# Reshaping a nanobody's interface with a bacterial methyltransferase domain

The target, a bacterial methyltransferase type 11 domain-containing protein: MDIIVLSNVLEHIQNRIDFLKKLSKLSDKFLIRVPMFNRDWITLYKKELGVEWRLDKTHYVEYTLESFTKELKEAGLSIIKYDVKFGEIYSICKVRENNE

The starting binder, a 120-residue nanobody: QVQLQESGGGLVQAGGSLRLSCAASGSIFILDPMGWYRQAPGKQRELLASINIVGDADYADSVKDRFTISRDNAKNTVYLQINSLKPEDTAVYYCNSEEWRGVLDYDRYWGQGTQVTVSS

Structure prediction before any mutation:
């Protein structure tokens, strides 16, 4: 039984949906860790003011739980279990069952 | 040991509605995913709907306009609202869920089923 581990990987990928779909052919289970945009009120305020707010300037994205859920759904994945620690989402995800 | 118990089935006239419930017991964990299947006599069991821990639901195309899945994580309970019922919806309806205790430590469970009978 194989599991794909993506620890601080997705935020550095531009074409994330295609990336996840290709990996889903290798395993139906994922461990994913990503940084949160809404980790504190200061990060949100910095973005509103137009100053640098990302943890790392090389990030294409930083997530809310909502935006992470939406992106996973577009990629055919579903969150099974998650935890939030130190402004990051740690998740176990599965490939969605067919809805034909 | 985890046990899933369905309820809310019964006899209903065509065009009617029922709300099915499935309560889980025997776990300290929030069960996920939770889903509903049905099986009519002589047919294969089919997936109707599933819902994950954050409330994101998927539906079979055949039922997505009539059925609604929801869950209460605190009670480890999943619901299926089934509207505009037709005689072809007559089946035993089964609840399914998984108990994830760790990254690769999980089991899948089925309820005993609840009968839904739709009269014309």
């Amino acid at each position: 039984m194989d599991i794909i581990v993506l620890s601080n990987v997705l935020e550095h990928i531009q074409n994330r949906i295609d990336f996840l779909k290709k990996l889903s052919k290798l395993s139906d289970k994922f461990l994913i860790r990503v940084p949160m945009f809404n980790r504190d009120w200061i990060t949100l305020y910095k973005k509103e003011l137009g100053v640098e707010w990302r943890l790392d300037k090389t990030h294409y994205v930083e997530y809310t739980l909502e935006s992470f859920t939406k992106e996973l759904k577009e990629a055919g994945l579903s969150i099974i279990k998650y935890d939030v620690k130190f402004g990051e989402i740690y998740s176990i995800c599965k490939v969605r069952e067919n809805n034909e | 040991q985890v046990q899933l118990q369905e309820s809310g089935g019964g006899l209903v006239q065509a065009g009617g509605s029922l709300r099915l419930s499935c309560a889980a017991s025997g776990s300290i964990f929030i069960l996920d995913p939770m889903g509903w299947y049905r099986q009519a006599p002589g047919k294969q069991r089919e997936l109707l709907a599933s819902i994950n821990i954050v409330g994101d639901a998927d539906y079979a195309d055949s039922v997505k306009d009539r059925f609604t899945i929801s869950r209460d994580n605190a009670k480890n309970t999943v619901y299926l609202q089934i509207n505009s019922l037709k005689p072809e919806d007559t089946a035993v309806y089964y609840c399914n869920s998984e108990e994830w205790r760790g990254v690769l430590d999980y089991d899948r469970y089925w309820g005993q089923g609840t009968q839904v009978t739709v009269s014309s």

The site centers on the target's strands, where Ile80 and Ile92 offer nonpolar surface among Lys29, Lys81 and Lys94. A helix bearing Thr69 and Lys73 and a loop bearing Arg96 flank them. The nanobody engages this surface mainly through its three binding loops, CDR1, CDR2 and CDR3. Residues are numbered sequentially along each chain, not by an antibody scheme.

All structures and binding changes here are computed, and none is measured in the lab. Each step applies one or two swaps to the best design so far.

## The three loops and the target's strands

Step 1 changes the binder's Phe29 to Ser in CDR1, and the predicted interaction stays about the same. The ring only grazes target Lys81, and serine has no lasting contact, so little seems to be at stake. In CDR3, Val103 picks up packing against target Ile3, Lys29 and Ile92, with no net benefit. The starting design stays.

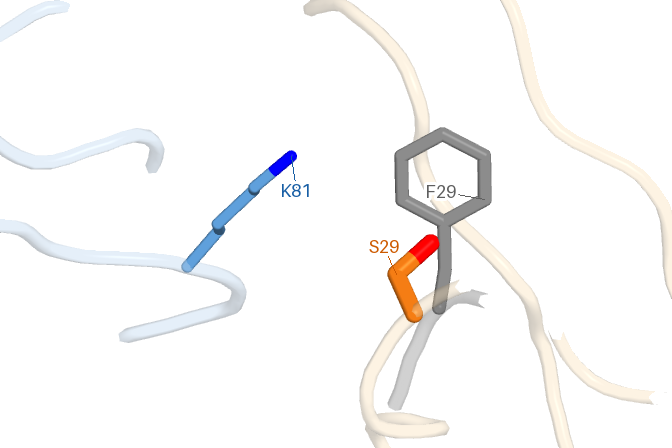
Phe29 to Ser beside target Lys81, with the old side chain in gray, the new one in orange and the target's residues in blue. Here and below, any dashes link polar atoms that lie close in one sampled model; a bond that most other predictions lack is treated as absent in the text.

In step 2, the binder bearing Glu98 to Tyr in CDR3 is predicted to underperform the start. Glutamate forms a salt bridge, a pairing of opposite charges, with target Lys94. Neutral, bulky tyrosine cannot replace it, which may explain the decline, though the variant has no reliable pose to inspect. Glu98 remains.

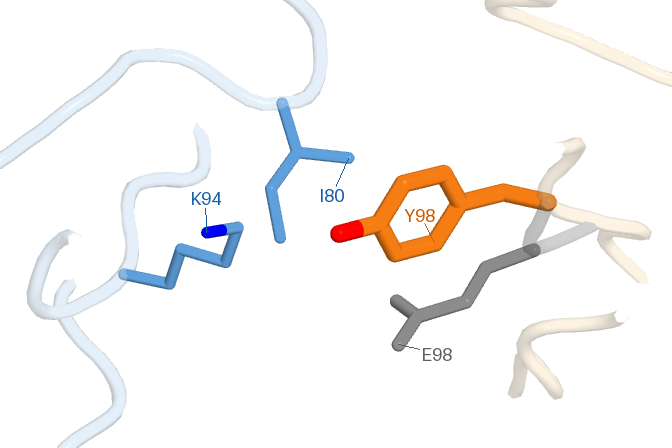
Glu98 to Tyr near target Ile80 and Lys94.

Step 3 combines the binder's Pro33 to Leu with Gly55 to Leu, and predicted affinity rises sharply. Leu33 rests against target Ile80, as proline does, while position 55 has no stable contact in either form.

Around them, the binder's Asp32 gains packing and a salt bridge with target Lys81, and Tyr59 gains a backbone hydrogen bond to target Asn98. The binder's Tyr37 and Asn52 lose hydrogen bonds to target Glu97 and Ser78, respectively, and Asp56 stops packing on target Lys73. Replacing proline and glycine alters backbone freedom and may let the loops settle differently, but neither swap can be credited alone. Both enter the best design so far.

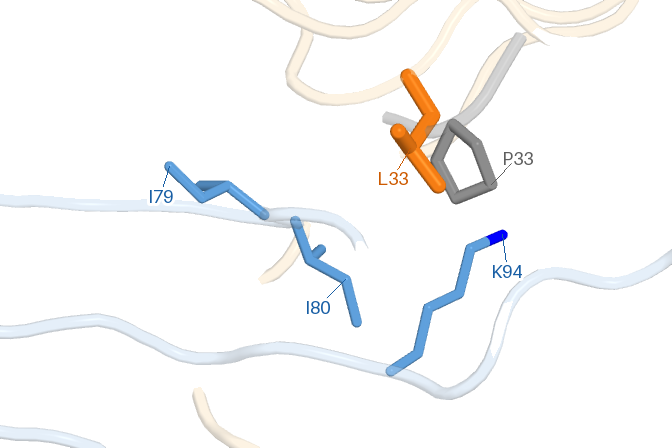
Pro33 to Leu with target Ile79, Ile80 and Lys94.

## The acidic side chains of CDR2

With the binder's Asp56 changed to Glu in step 4, affinity will probably decrease. Aspartate packs on target Thr69 and forms salt bridges with Lys73 and Arg96. Glutamate, one carbon longer, keeps the Thr69 and Arg96 contacts but merely packs against Lys73.

Elsewhere, the binder's Asn52 bonds to target Ser78 and its Glu98 pairs with target Lys94, while its Tyr59 loses the bond to target Asn98. The shorter acid seems to fit better, and Asp56 stays.

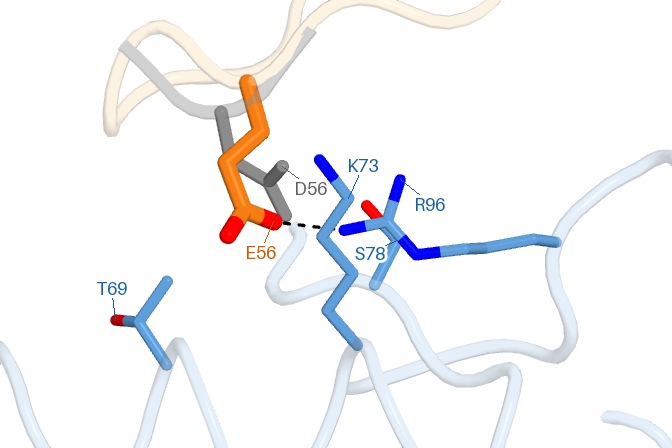
Asp56 to Glu among target Thr69, Lys73, Ser78 and Arg96.

In step 5, the binder's Asp58 to Glu swap increases its predicted affinity. Aspartate packs and pairs with target Arg96. Glutamate still packs there, but forms its salt bridge with target Lys94 and adds hydrogen bonds to target Ser78 and the backbone of Glu97. The extra reach appears to outweigh the loss of a backbone bond from the binder's Ala57 to target Lys73. The same lengthening can thus have opposite effects just two positions apart. Glu58 is carried forward.

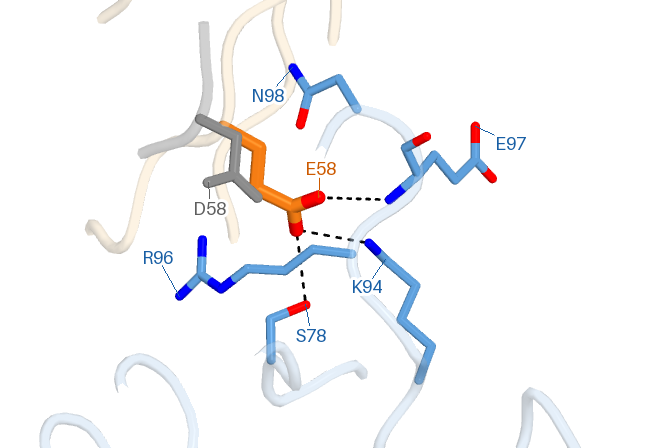
Asp58 to Glu with target Ser78, Lys94, Arg96, Glu97 and Asn98.

## CDR1 and CDR2 around target Ile80, Lys81 and Tyr82

Once step 6 introduces Asp32 to Ser and Leu33 to Gln into the binder, the modelled interaction weakens greatly. Serine lacks the charge that pairs with target Lys81, and glutamine puts a polar group where leucine meets target Ile80. Either could matter, and no dependable pose emerges to show the new contacts. Both swaps are dropped.

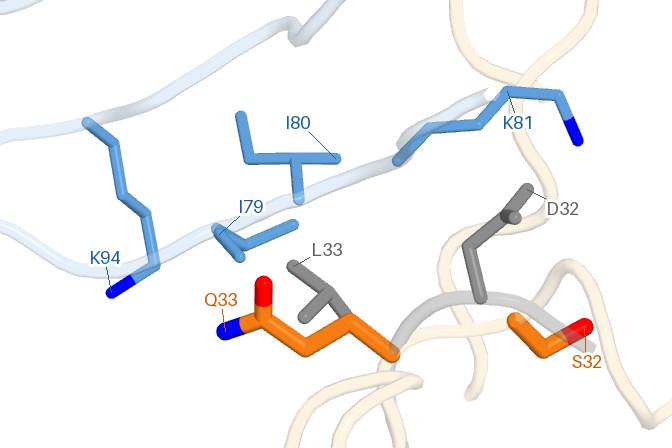
Asp32 to Ser and Leu33 to Gln, laid onto the earlier design's pose, near target Ile79, Ile80, Lys81 and Lys94.

In step 7, the binder bearing Ile53 to Thr is predicted to outperform the best design so far. Isoleucine packs against target Tyr82, whereas the smaller, more polar threonine only brushes it. Reduced contact does not explain the gain, so its cause remains open. Thr53 is kept.

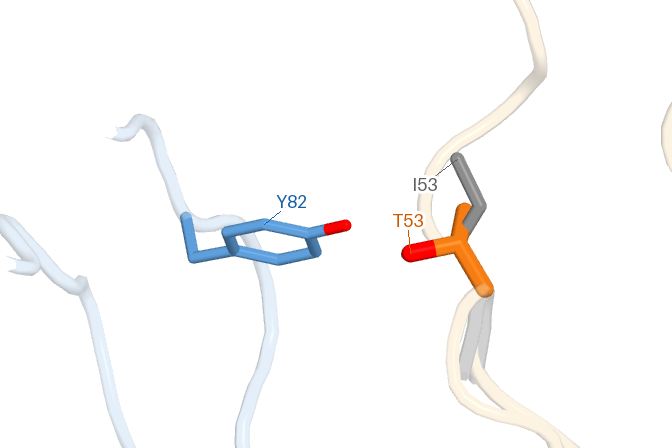
Ile53 to Thr beside target Tyr82.

Step 8 pairs the binder's Asp32 to Asn with Glu58 to Asp, and predicted affinity falls steeply. Asparagine keeps aspartate's size but lacks the charge for target Lys81. Shortening position 58 reverses step 5, probably giving up the reach to target Ser78, Lys94 and Glu97. The pose is too uncertain to confirm either loss, and neither swap is retained.

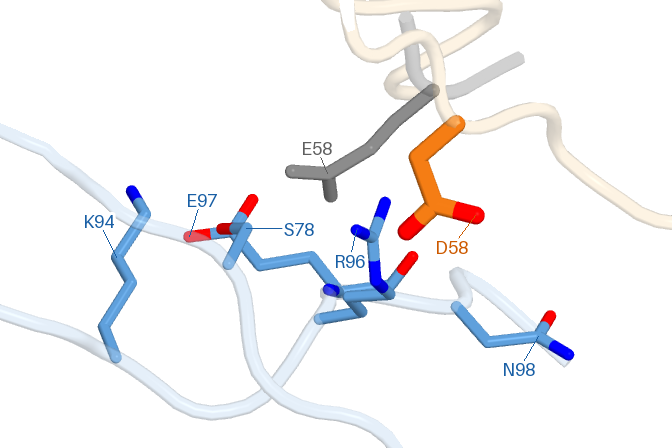
Glu58 to Asp with target Ser78, Lys94, Arg96, Glu97 and Asn98.

## The CDR3 tip and the neighboring loops

If the binder takes Asp56 to Glu and Val103 to Thr together, as in step 9, affinity is expected to drop heavily. Asp56 contacts target Thr69 and Arg96, while Val103 lies against target Ile3, Leu31 and Ile92. Threonine has valine's shape but brings a hydroxyl into that nonpolar patch. This may compound the cost of Glu56 seen in step 4, although the variant yields no trustworthy pose. Both are discarded.

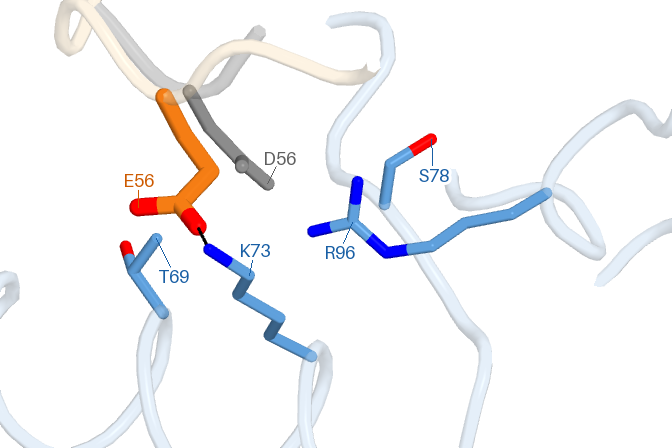
Asp56 to Glu near target Thr69, Lys73, Ser78 and Arg96.

In step 10, the binder's Leu33 to Asn swap decreases its predicted affinity. Leucine's packing on target Ile80 gives way to glancing contacts with target Ile79, Ile80 and Lys94. Since this swap comes alone, it is firmer evidence than step 6 that a nonpolar side chain suits this spot. Leu33 stays.

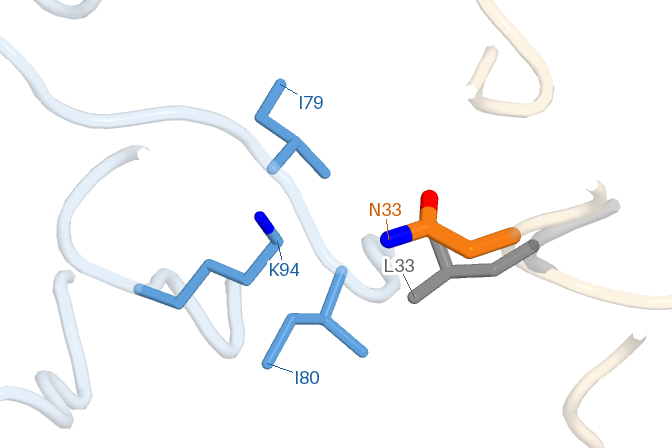
Leu33 to Asn beside target Ile79, Ile80 and Lys94.

Once the binder's Leu104 becomes Glu in step 11, the computed interaction is far weaker. Leucine packs on target Ile3, but glutamate finds no steady partner. The pose shifts, and the binder's Val103 loses contact with target Leu31. A charge that favors water probably unseats the loop tip from its nonpolar patch. Leu104 is retained.

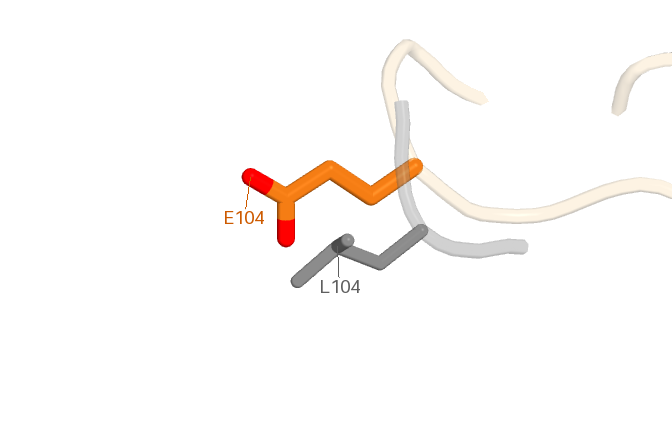
Leu104 to Glu, with the old binder laid onto the new pose and no target residue close enough to be drawn.

In step 12, the binder bearing Asn52 to Ala and Gly102 to Leu is predicted to fall far short of the best design so far. Asparagine hydrogen-bonds to the backbone of target Ile79, whereas alanine only skims Ile79 and Ile80. Position 102 has marginal contact with target Ile92 either way.

The binder's Trp100 stops packing on target Lys81, and its Val103 leaves target Ile3 and Leu31. New salt bridges, from binder Asp56 to target Lys73 and binder Glu58 to target Arg96, apparently cannot compensate. Nor can a backbone bond from binder Leu104 to target Lys29. The lost hydrogen bond, a disturbed CDR3 or both may be responsible, and neither swap is kept.

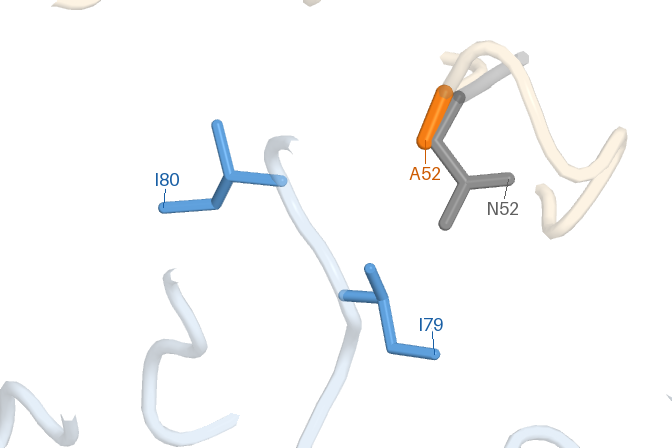
Asn52 to Ala beside target Ile79 and Ile80.

## Side-chain size and charge in CDR1 and CDR2

Step 13 makes the binder's Leu33 to Thr and Asp56 to Tyr swaps, and predicted affinity plunges. Threonine offers target Ile80 less nonpolar surface, and tyrosine replaces the acid paired with target Arg96 with a large neutral ring. No convincing pose results, and the two effects cannot be separated. Both swaps are set aside.

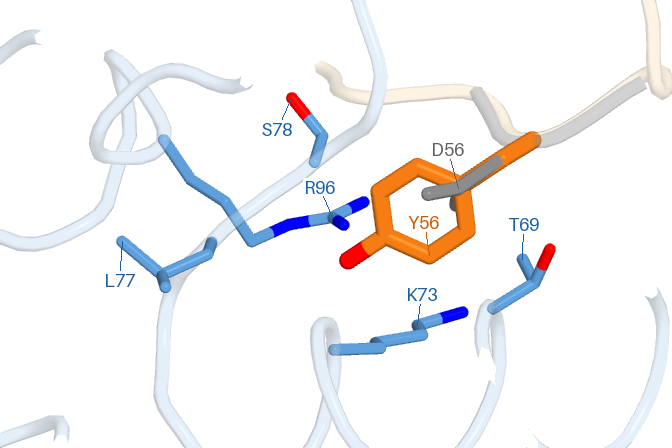
Asp56 to Tyr, laid onto the earlier design's pose, near target Thr69, Lys73, Leu77, Ser78 and Arg96.

With the binder's Asp32 changed to Phe in step 14, affinity will probably decrease greatly. The ring cannot reproduce the salt bridge to target Lys81, and the variant's placement becomes uncertain. This swap isolates position 32 as sensitive, though lost charge and added bulk are both plausible causes. Asp32 stays.

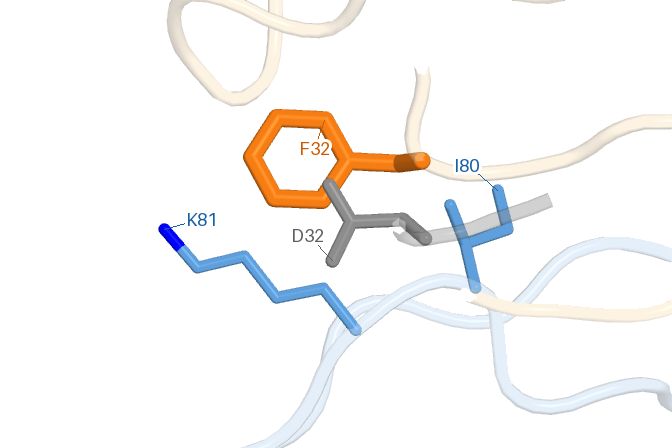
Asp32 to Phe near target Ile80 and Lys81.

In step 15, the binder's Tyr59 to Gly swap leaves its predicted affinity essentially unaltered. The backbone hydrogen bond to target Asn98 disappears, and glycine makes no persistent contact, suggesting that neither the bond nor the ring contributes much. With nothing gained, Tyr59 remains.

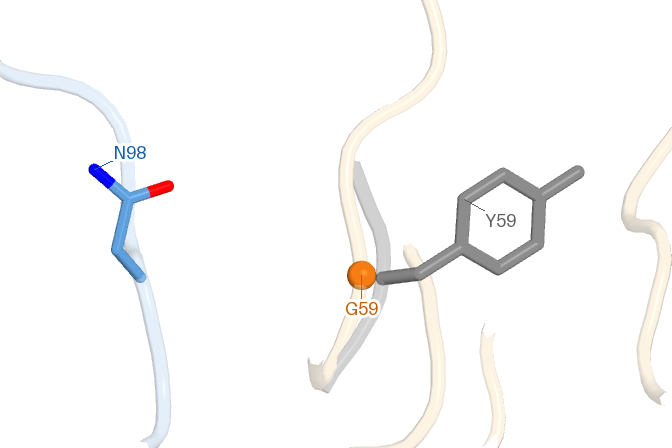
Tyr59 to Gly beside target Asn98.

Once step 16 changes the binder's Asp32 to Trp, the modelled interaction weakens severely. A large neutral ring again replaces the partner of target Lys81, and again there is no reliable pose. Serine and asparagine also fare badly here, albeit in paired swaps, so the missing negative charge is the simplest shared explanation. The swap is dropped.

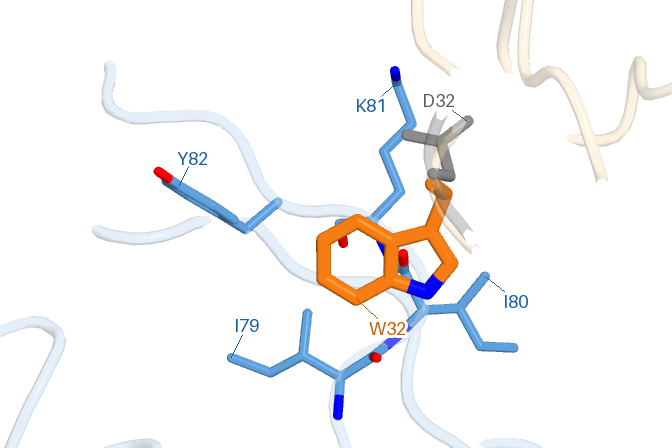
Asp32 to Trp, laid onto the earlier design's pose, near target Ile79, Ile80, Lys81 and Tyr82.

Step 17 revisits Asp56 to Glu, now alone in the binder carrying Thr53 and Glu58, and the variant is predicted to underperform the best design so far. Both acids pack on target Thr69 and pair with Arg96, so the contacts do not explain the difference, and the Lys73 bridge lost in step 4 cannot be the whole story. The decline is milder than in step 9, suggesting that Val103 to Thr adds its own cost there. Asp56 stays.

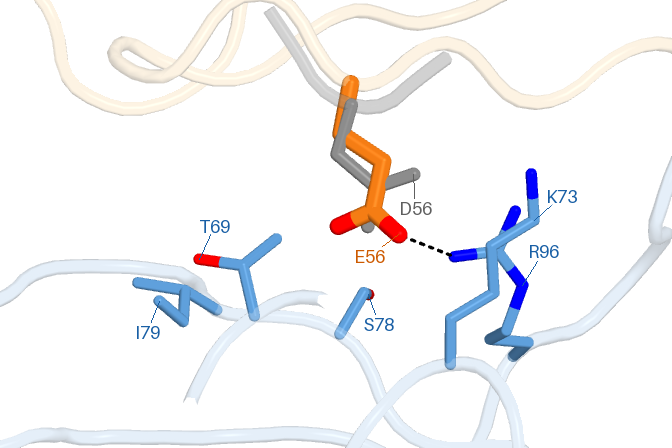
Asp56 to Glu among target Thr69, Lys73, Ser78, Ile79 and Arg96.

## The whole interface

The best design overall carries Pro33 to Leu, Ile53 to Thr, Gly55 to Leu and Asp58 to Glu: QVQLQESGGGLVQAGGSLRLSCAASGSIFILDLMGWYRQAPGKQRELLASINTVLDAEYADSVKDRFTISRDNAKNTVYLQINSLKPEDTAVYYCNSEEWRGVLDYDRYWGQGTQVTVSS

It is predicted to bind far better than the start, with moderate confidence in the modelled interface.

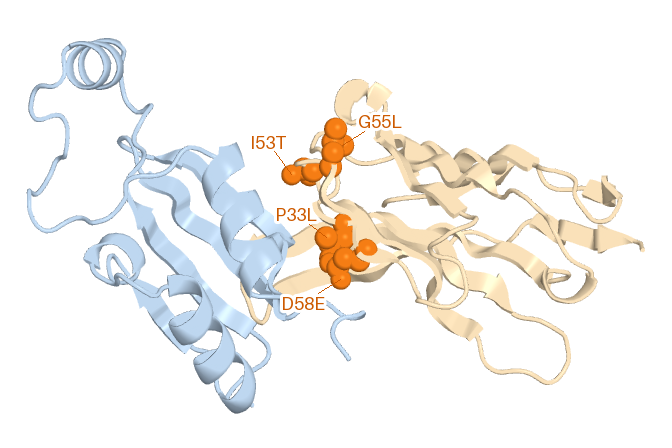
The final complex, with the target in pale blue, the binder in pale orange and the side chains that differ from the start as orange spheres.

The predictions favor a binder that meets this target's positive charges with acids of the right length: Asp32 for target Lys81, Asp56 for target Arg96, and the longer Glu58 for target Lys94 and its polar neighbors. They also favor nonpolar side chains on the nonpolar patches, with Leu33 on target Ile80 and Val103 and Leu104 around target Ile3, Leu31 and Ile92.

The binder's Trp100 spans target Lys29, Ile80, Lys81 and Ile92, its Val54 packs on target Leu65 and Tyr82, and its Asn52 bonds to the backbone of target Ile79, though none is tested alone. Threonine is preferred to isoleucine at binder position 53, while positions 29 and 59 appear tolerant.

On the binder, the predictions argue against neutral residues at position 32, anything longer than aspartate at 56, polar side chains at 33 and probably 103, a negative charge at 104, and tyrosine in place of Glu98.